Redesigning a minibinder for a DJ-1/PfpI domain protein

The target is a DJ-1/PfpI domain-containing protein from Terasakiispira papahanaumokuakeensis, and the sequence used may be one domain of it.

Target sequence: MQAEVLLLIANGSEDLESVTIIDVLRRANIPLLLTSIEDNVQVTCARGTRIEADICLDALDDAAQYPMLVLPGGVEGAERLAASVQVQQRVKYQVSTGRVLAAICAAPALVLGEKGFLSGKAATCYPRFAERLGVPWQNAAVVEDGALITAQGPGSALAFALTLVTRLRDHYEAERIASEMLVSWP

The site is a stretch of helices and loops mixing acidic, basic, polar and hydrophobic side chains. The binder is a 65-residue minibinder that starts without a reliable docking pose.

Starting binder: RALSREEYREAFAFIYVAKSSASSGLSEAEILSSPEYEAAFEEAWRVHVERKERRRRAASSSSSV

The two are predicted to dock like this:
């Protein structure tokens, strides 16, 4: 299987953001590997939703590269992602190879900004974390700067996911999915 | 293929220093030369290797049926 998207989830990941990204990308028939950073595939999200991932991160080939890496929010989830050596290594791969790196809510600040991955980029995050972003905070639901895509939070999750579809397919495909979901977009 | 010990150490050191310097005020050099850092790295590496080995054994058992 040739996955195009690696979506990393952790205990404490944001329920709505995680499920929205999964649902929208699968509607677009984009091969997505739902990956737990925990030591088993069972993940309990910030609001108690239990998700069974496809695989654990430590079972993947550490050198395998994906066109898109996606990081959901949730304060605890983002903290767990930020503390993971394997996650940091995959973020480094995306940045150094120019592949798409997408993050929402707390993740742009806690996983990327605080680790110096956003230098010189336009980005956004959940407003409470703006001071930890490390670059000027953009007040927009979704911000794109080259291969970097960031979004503010749960209310932006649909727009964020449809932006990912646009990046991996085209705007016609994203509009088709938005119509099916009865969502005004863009 | 798995991360080498050197690749793992580089990423671990970065995370460890960021966390430790915020709470301790020590320089990067002081942190990375400490016995506390070396012990933390060795434990993290041991756990990482064990998890990778567990996954490899599980995959091999499934394949051998």
């Amino acid at each position: 299987m040739q996955a195009e998207v690696l979506l990393l989830i952790a205990n404490g990941s944001e329920d709505l953001e995680s499920v929205t990204i999964i649902d929208v990308l699968r509607r677009a028939n984009i091969p997505l590997l739902l990956t737990s950073i925990e030591d088993n595939v069972q993940v309990t999200c910030a609001r108690g939703t239990r998700i069974e991932a496809d695989i654990c991160l430590d079972a993947l080939d550490d050198a395998a590269q994906y066109p898109m890496l996606v990081l959901p929010g949730g304060v605890e989830g983002a903290e767990r992602l930020a503390a993971s050596v394997q996650v940091q290594q995959r973020v480094k791969y995306q940045v150094s190879t120019g592949r798409v790196l997408a993050a929402i809510c707390a993740a742009p600040a806690l996983v990327l900004g605080e680790k110096g991955f956003l230098s010189g980029k336009a980005a956004t995050c959940y407003p409470r974390f703006a001071e930890r972003l490390g670059v000027p905070w953009q007040n927009a639901a979704v911000v794109e700067d080259g291969a970097l895509i960031t979004a503010q939070g749960p209310g932006s999750a649909l727009a964020f996911a449809l932006t990912l579809v646009t990046r991996l397919r085209d705007h016609y495909e994203a509009e088709r999915i938005a119509s099916e979901m009865l969502v005004s977009w863009p | 293929r798995a991360l080498s010990r050197e690749e793992y150490r580089e990423a671990f050191a970065f995370i460890y220093v960021a966390k430790s310097s915020a709470s301790s005020g020590l320089s990067e050099a002081e942190i990375l030369s400490s016995p506390e850092y070396e012990a933390a790295f060795e434990e993290a590496w041991r756990v990482h290797v064990e998890r990778k080995e567990r996954r490899r054994r599980a995959a091999s058992s499934s394949s051998s049926v």

All structures and binding effects here are computed, and none has been tested experimentally. Each variant mutates the best design so far and is compared with it, and only improvements carry forward.

Take V to R at position 65, the binder's tail end, where no contacts can yet be assigned. Is this bad news for binding?

Result: No, the prediction is neutral. There is still no reliable pose, and the starting design stays.

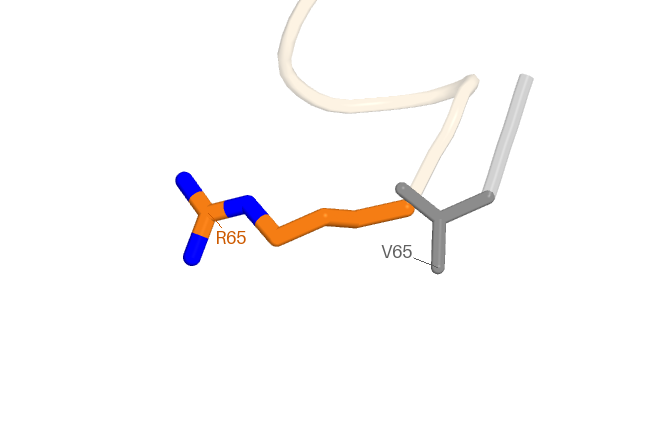
V to R at position 65, with no target residue near enough to draw; close-ups show old side chains gray, new ones orange and target residues blue. Dashes in these pictures mark polar contacts in a single prediction; the text counts only contacts that most of the models share.

H48, in the binder's third helix, also has no assignable contacts. If we introduce H to Y at position 48, does binding go down?

Result: No, predicted binding goes up, and the mutation is kept. A pose emerges, with Y48 hydrogen bonding to the target's D62 and lying against its Q86. Tyrosine's longer reach and hydroxyl probably help anchor the helix.

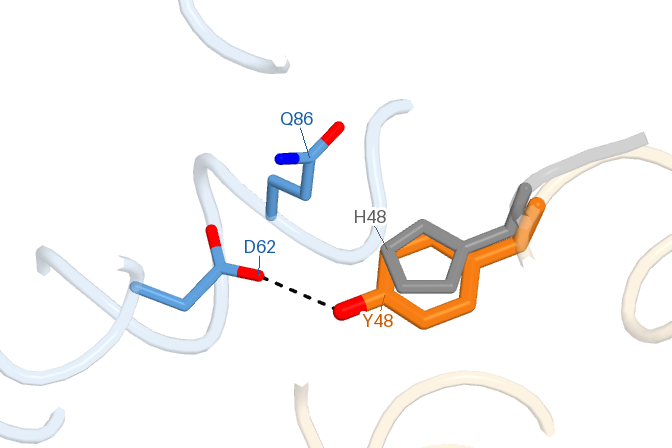
H to Y at position 48, with target D62 and Q86.

In the binder's first helix, A22 has no steady contact. In its third, R55 forms a salt bridge with target D58, hydrogen bonds to the D39 backbone and touches C56 and A59. Does A to K at position 22, with R to A at position 55, impair binding?

Result: No, it improves modelled binding, and both carry forward. K22 forms a salt bridge with target E114, while A55 still rests against D58 and A59. The new charge pair may outweigh the lost one, though neither mutation is tested alone.

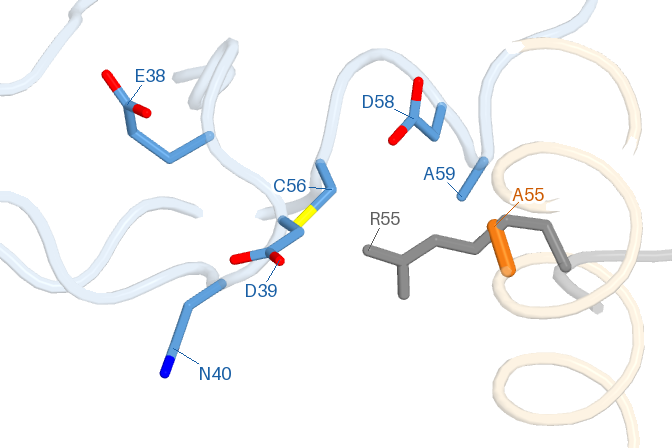
R to A at position 55, with target D39, C56, D58 and A59.

The binder's N-terminal R1 touches target D61 and A63 and makes backbone hydrogen bonds with D61 and D62. Its Y8, in the first helix, leans on target V85. Do R to E at position 1 and Y to Q at position 8 make a better binder?

Result: No, it is predicted to be far poorer, with no reliable pose. An acid beside two aspartates and the loss of a ring at V85 are both plausible causes.

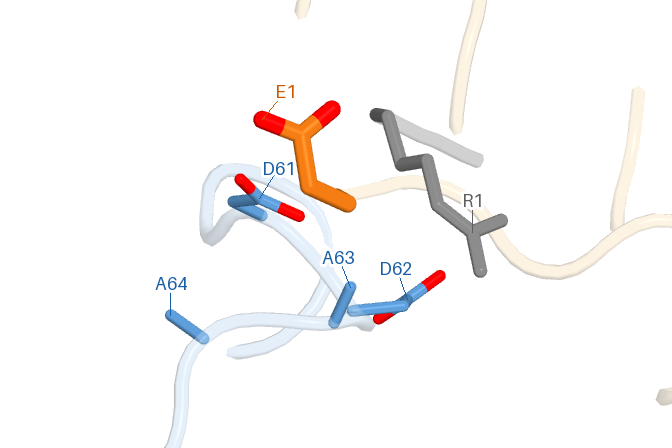
R to E at position 1, overlaid on the earlier pose, with target D61, D62 and A63.

The binder's F12, also in the first helix, meets target V85 too, and A55 sits against target D58 and A59. Would F to R at position 12 and A to R at position 55 tighten or loosen the grip?

Result: Loosen it greatly, in the model. Both arginines keep those neighbors, but the pose shifts and contacts with target D61, Q88 and K115 disappear. An earlier design docked with R55, so a charge against hydrophobic V85 is the likelier, unproven, culprit.

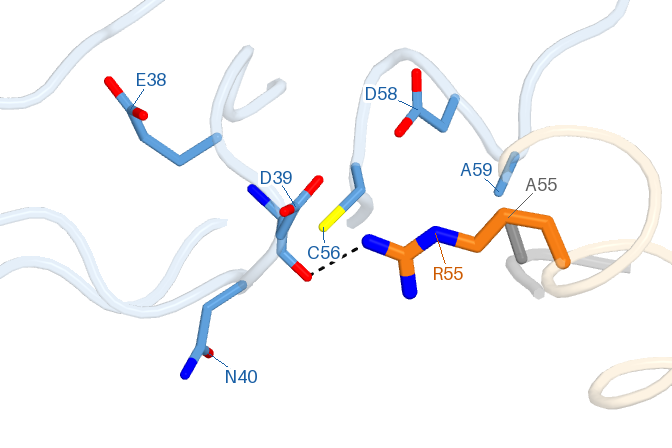
A to R at position 55, with target D39, C56, D58 and A59.

How would A to M at position 55 alone, beside target D58 and A59, change the interaction?

Result: It is expected to weaken it. M55 touches target C56 and D58, and although binder R51 gains a hydrogen bond to target Q86, K22 loses its salt bridge. The extra bulk may nudge the binder out of place.

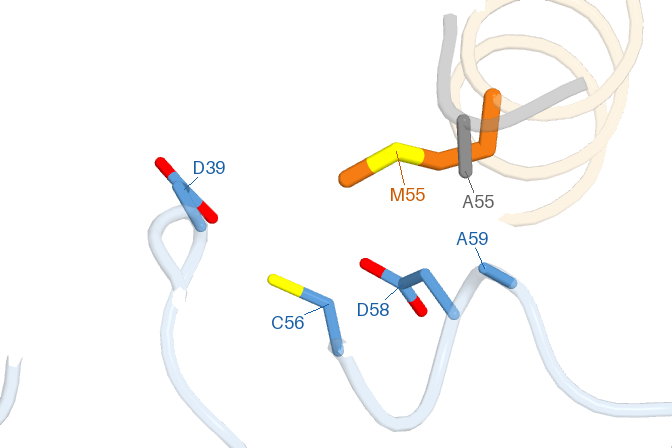
A to M at position 55, with target C56, D58 and A59.

Binder R1 lies along target D61 to A63, and Y8 against target V85. Are R to Y at position 1 and Y to L at position 8 bad news?

Result: Yes, predicted binding suffers badly, and the pose is lost. With no acid added this time, repulsion cannot explain both losses of pose. The arginine, the ring at position 8, or both may be needed.

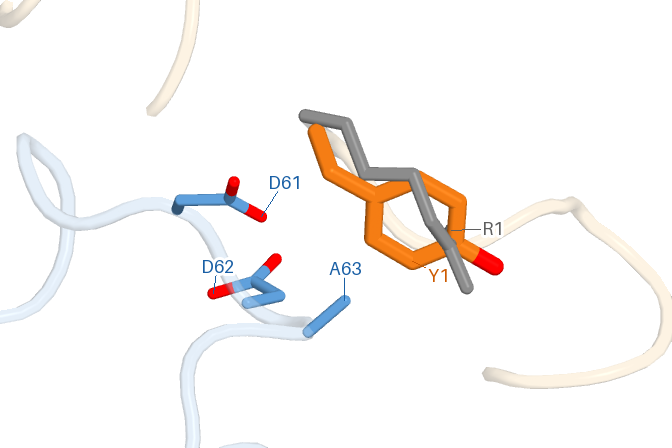
R to Y at position 1, with target D61, D62 and A63.

The binder's Y8 and F12 share target V85. If we introduce Y to R at position 8 and F to L at position 12, does binding go down?

Result: Yes, computed binding drops sharply, again without a reliable pose. R1 is unchanged, which suggests that the aromatic pair matters in its own right, probably by covering the valine.

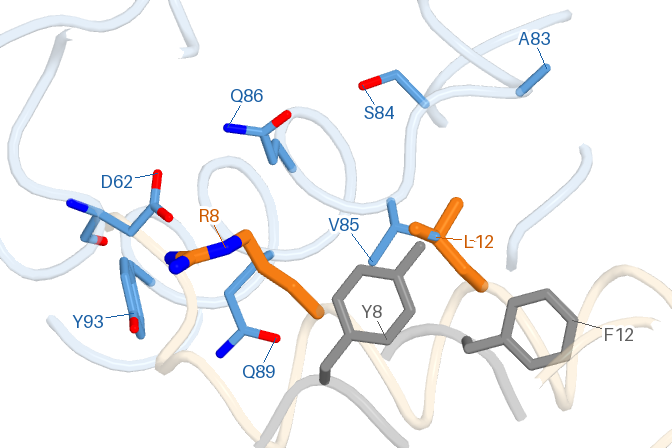
Y to R at position 8 and F to L at position 12, overlaid on the earlier pose, with target V85, Q86 and Q89.

A11, in the binder's first helix, grazes target V85 and Q89, while S63 in its tail has no steady partner. Does A to G at position 11, with S to W at position 63, impair binding?

Result: No, it improves predicted binding, and both are kept. G11 lightly brushes target V85, Q88 and Q89, and W63 finds no steady contact. Glycine may let the helix sit closer, but the contacts do not settle which mutation helps.

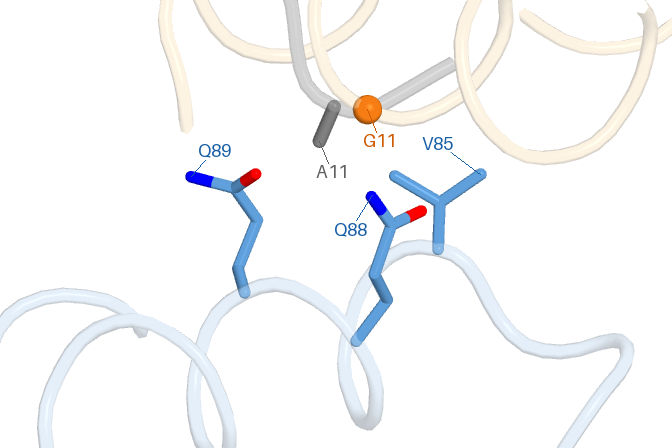
A to G at position 11, with target V85, Q88 and Q89.

R51, in the binder's third helix, makes a salt bridge with target D58, touches D39 and hydrogen bonds to the I37 backbone. Does R to M at position 51 make a better binder?

Result: No, the model makes it far poorer. M51 still touches D58, but both polar links vanish. Methionine offers length without the charge this acidic patch seems to need.

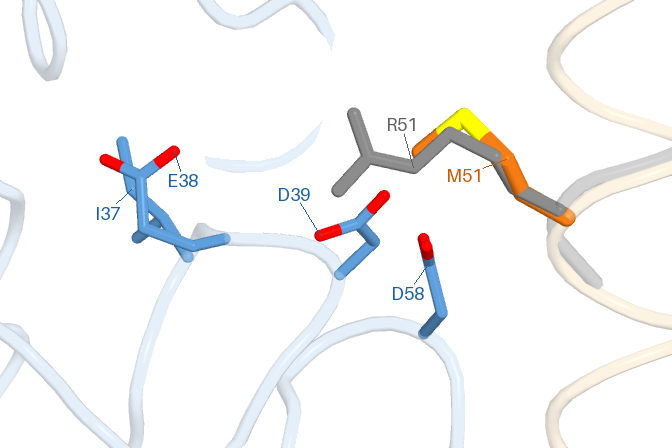
R to M at position 51, with target I37, D39 and D58.

Binder R1 touches target D61 and bonds backbone to backbone with D62, while A55 meets target D58 and A59. Would R to D at position 1 and A to G at position 55 tighten or loosen the grip?

Result: Loosen it, by prediction. D1 keeps the backbone bond but brings negative charge near D61, and G55 only skims its neighbors. Either repulsion or lost packing could be responsible.

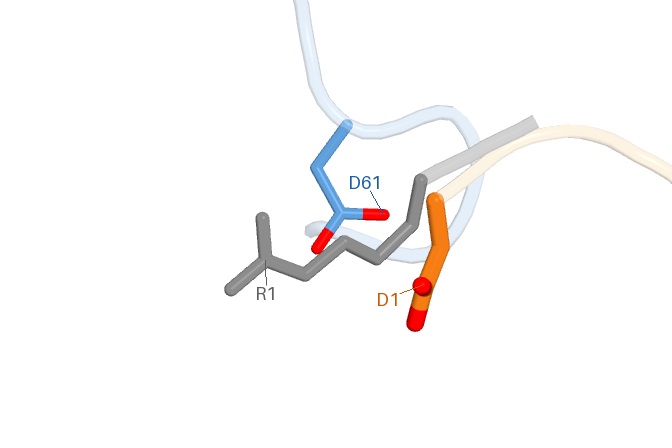
R to D at position 1, with target D61.

E10, in the binder's first helix, just reaches target K92. How would E to Q at position 10 change the interaction?

Result: It likely wouldn't, according to the model, so E10 stays. Q10 has no steady contact, suggesting that the glancing one contributes little here.

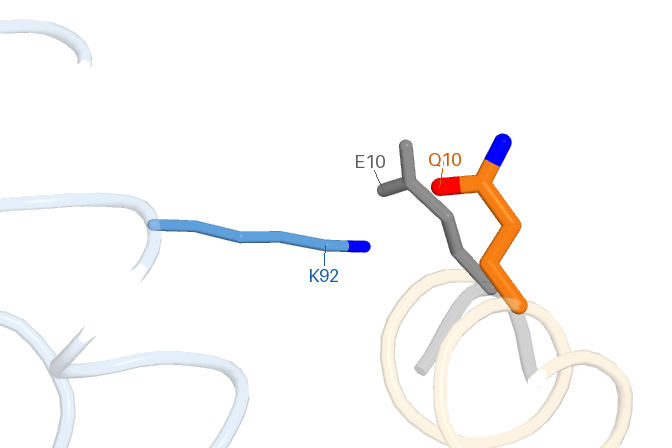
E to Q at position 10, with target K92.

Binder R51 still pairs with target D58 and reaches I37 and D39. Is R to I at position 51 bad news?

Result: Yes, modelled binding suffers heavily. I51 only touches D58, and new contacts from binder E7 and E10 to target Y93 and K92 do not compensate. Two different hydrophobic replacements now point to the arginine's polar head as important.

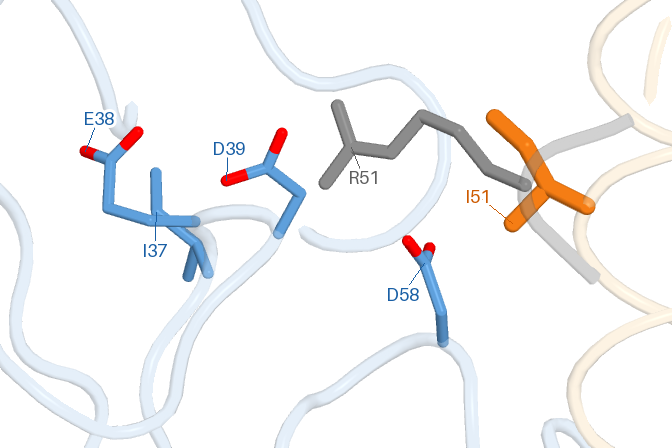
R to I at position 51, with target I37, D39 and D58.

Binder Y8 rests against target V85. If we introduce Y to F at position 8, does binding go down?

Result: No, predicted binding holds steady, and Y8 stays. F8 makes the same contact, so the hydroxyl looks dispensable. Every variant that removes this ring loses its pose, though each also carries another mutation.

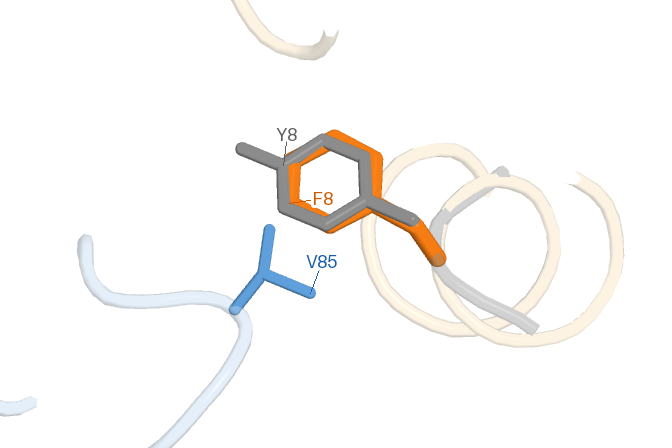
Y to F at position 8, with target V85.

F14, in the binder's first helix, lies against target Q88, K115 and F117, and K22 pairs with target E114. Does F to W at position 14, with K to Q at position 22, impair binding?

Result: Yes, computed binding is impaired. W14 keeps the same neighbors, while Q22 has no steady partner. The missing salt bridge is a likely cause, but tryptophan's bulk may contribute.

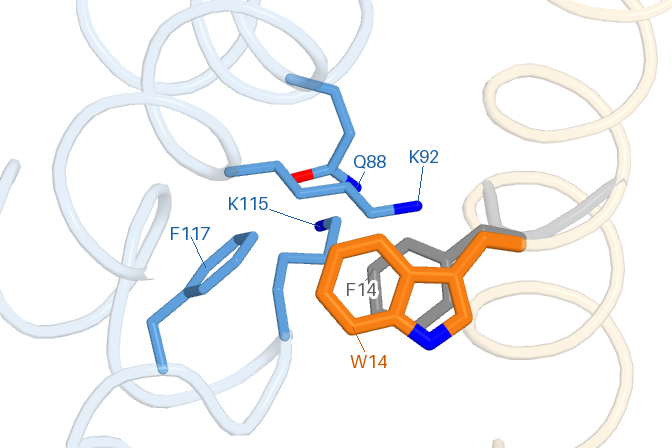
F to W at position 14, with target Q88, K115 and F117.

Starting again from binder F14, among target Q88, K115 and F117, does F to L at position 14 make a better binder?

Result: Yes, it is the better binder in the prediction, and is kept. L14 leaves Q88 but holds K115 and F117. Binder L3 and E10 now engage target Q89, and E7 hydrogen bonds to target Y93, while R51 releases the I37 backbone. The smaller side chain may let the first helix settle more snugly.

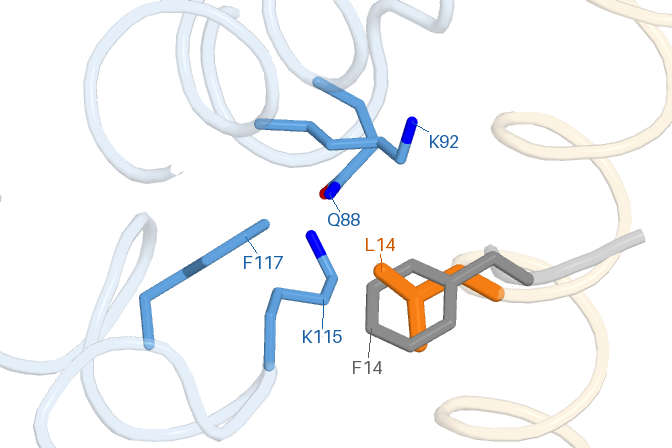
F to L at position 14, with target Q88, K115 and F117.

Neither K19 in the binder's first helix nor S64 in its tail has a steady contact. Would K to E at position 19 and S to I at position 64 tighten or loosen the grip?

Result: Neither, the model suggests. Both new residues also lack steady contacts, and neither is kept.

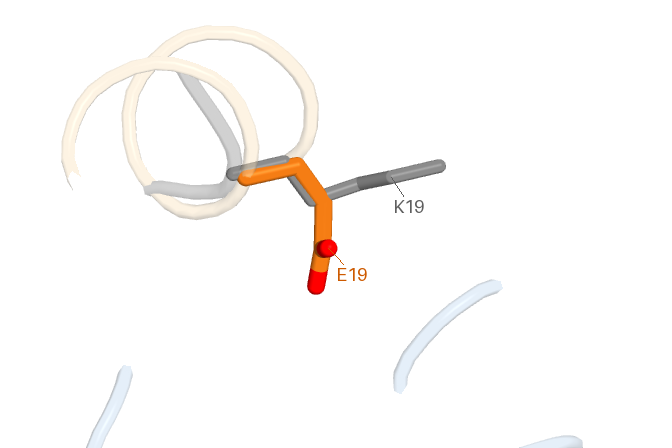
K to E at position 19, with no target residue near enough to draw.

The best design overall carries G11, L14, K22, Y48, A55 and W63. It has a confidently modelled interface and is predicted to bind far better than the start.

Final binder: RALSREEYREGFALIYVAKSSKSSGLSEAEILSSPEYEAAFEEAWRVYVERKERARRAASSSWSV

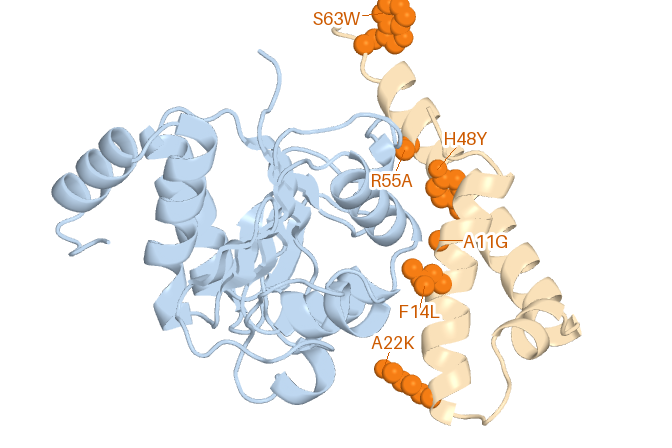
The final complex, target pale blue and binder pale orange, with side chains that differ from the start as orange spheres.

The predictions favor a first helix that covers target V85 with aromatic rings at binder positions 8 and 12, supported by I15. They favor leucine over phenylalanine at position 14, against target K115 and F117, and lysine at 22 for target E114. Glycine suits position 11, although its benefit is never separated from that of W63.

In the third helix, they favor tyrosine at 48 for target D62, arginine at 51 for target D58, and a compact alanine at 55. Binder K52 also pairs with target D62 but is never varied. The changes to avoid are hydrophobic replacements at 51, extra bulk at 55 and, on evidence from paired mutations only, losing the rings at V85, removing the charge at 22 or putting an acid at position 1.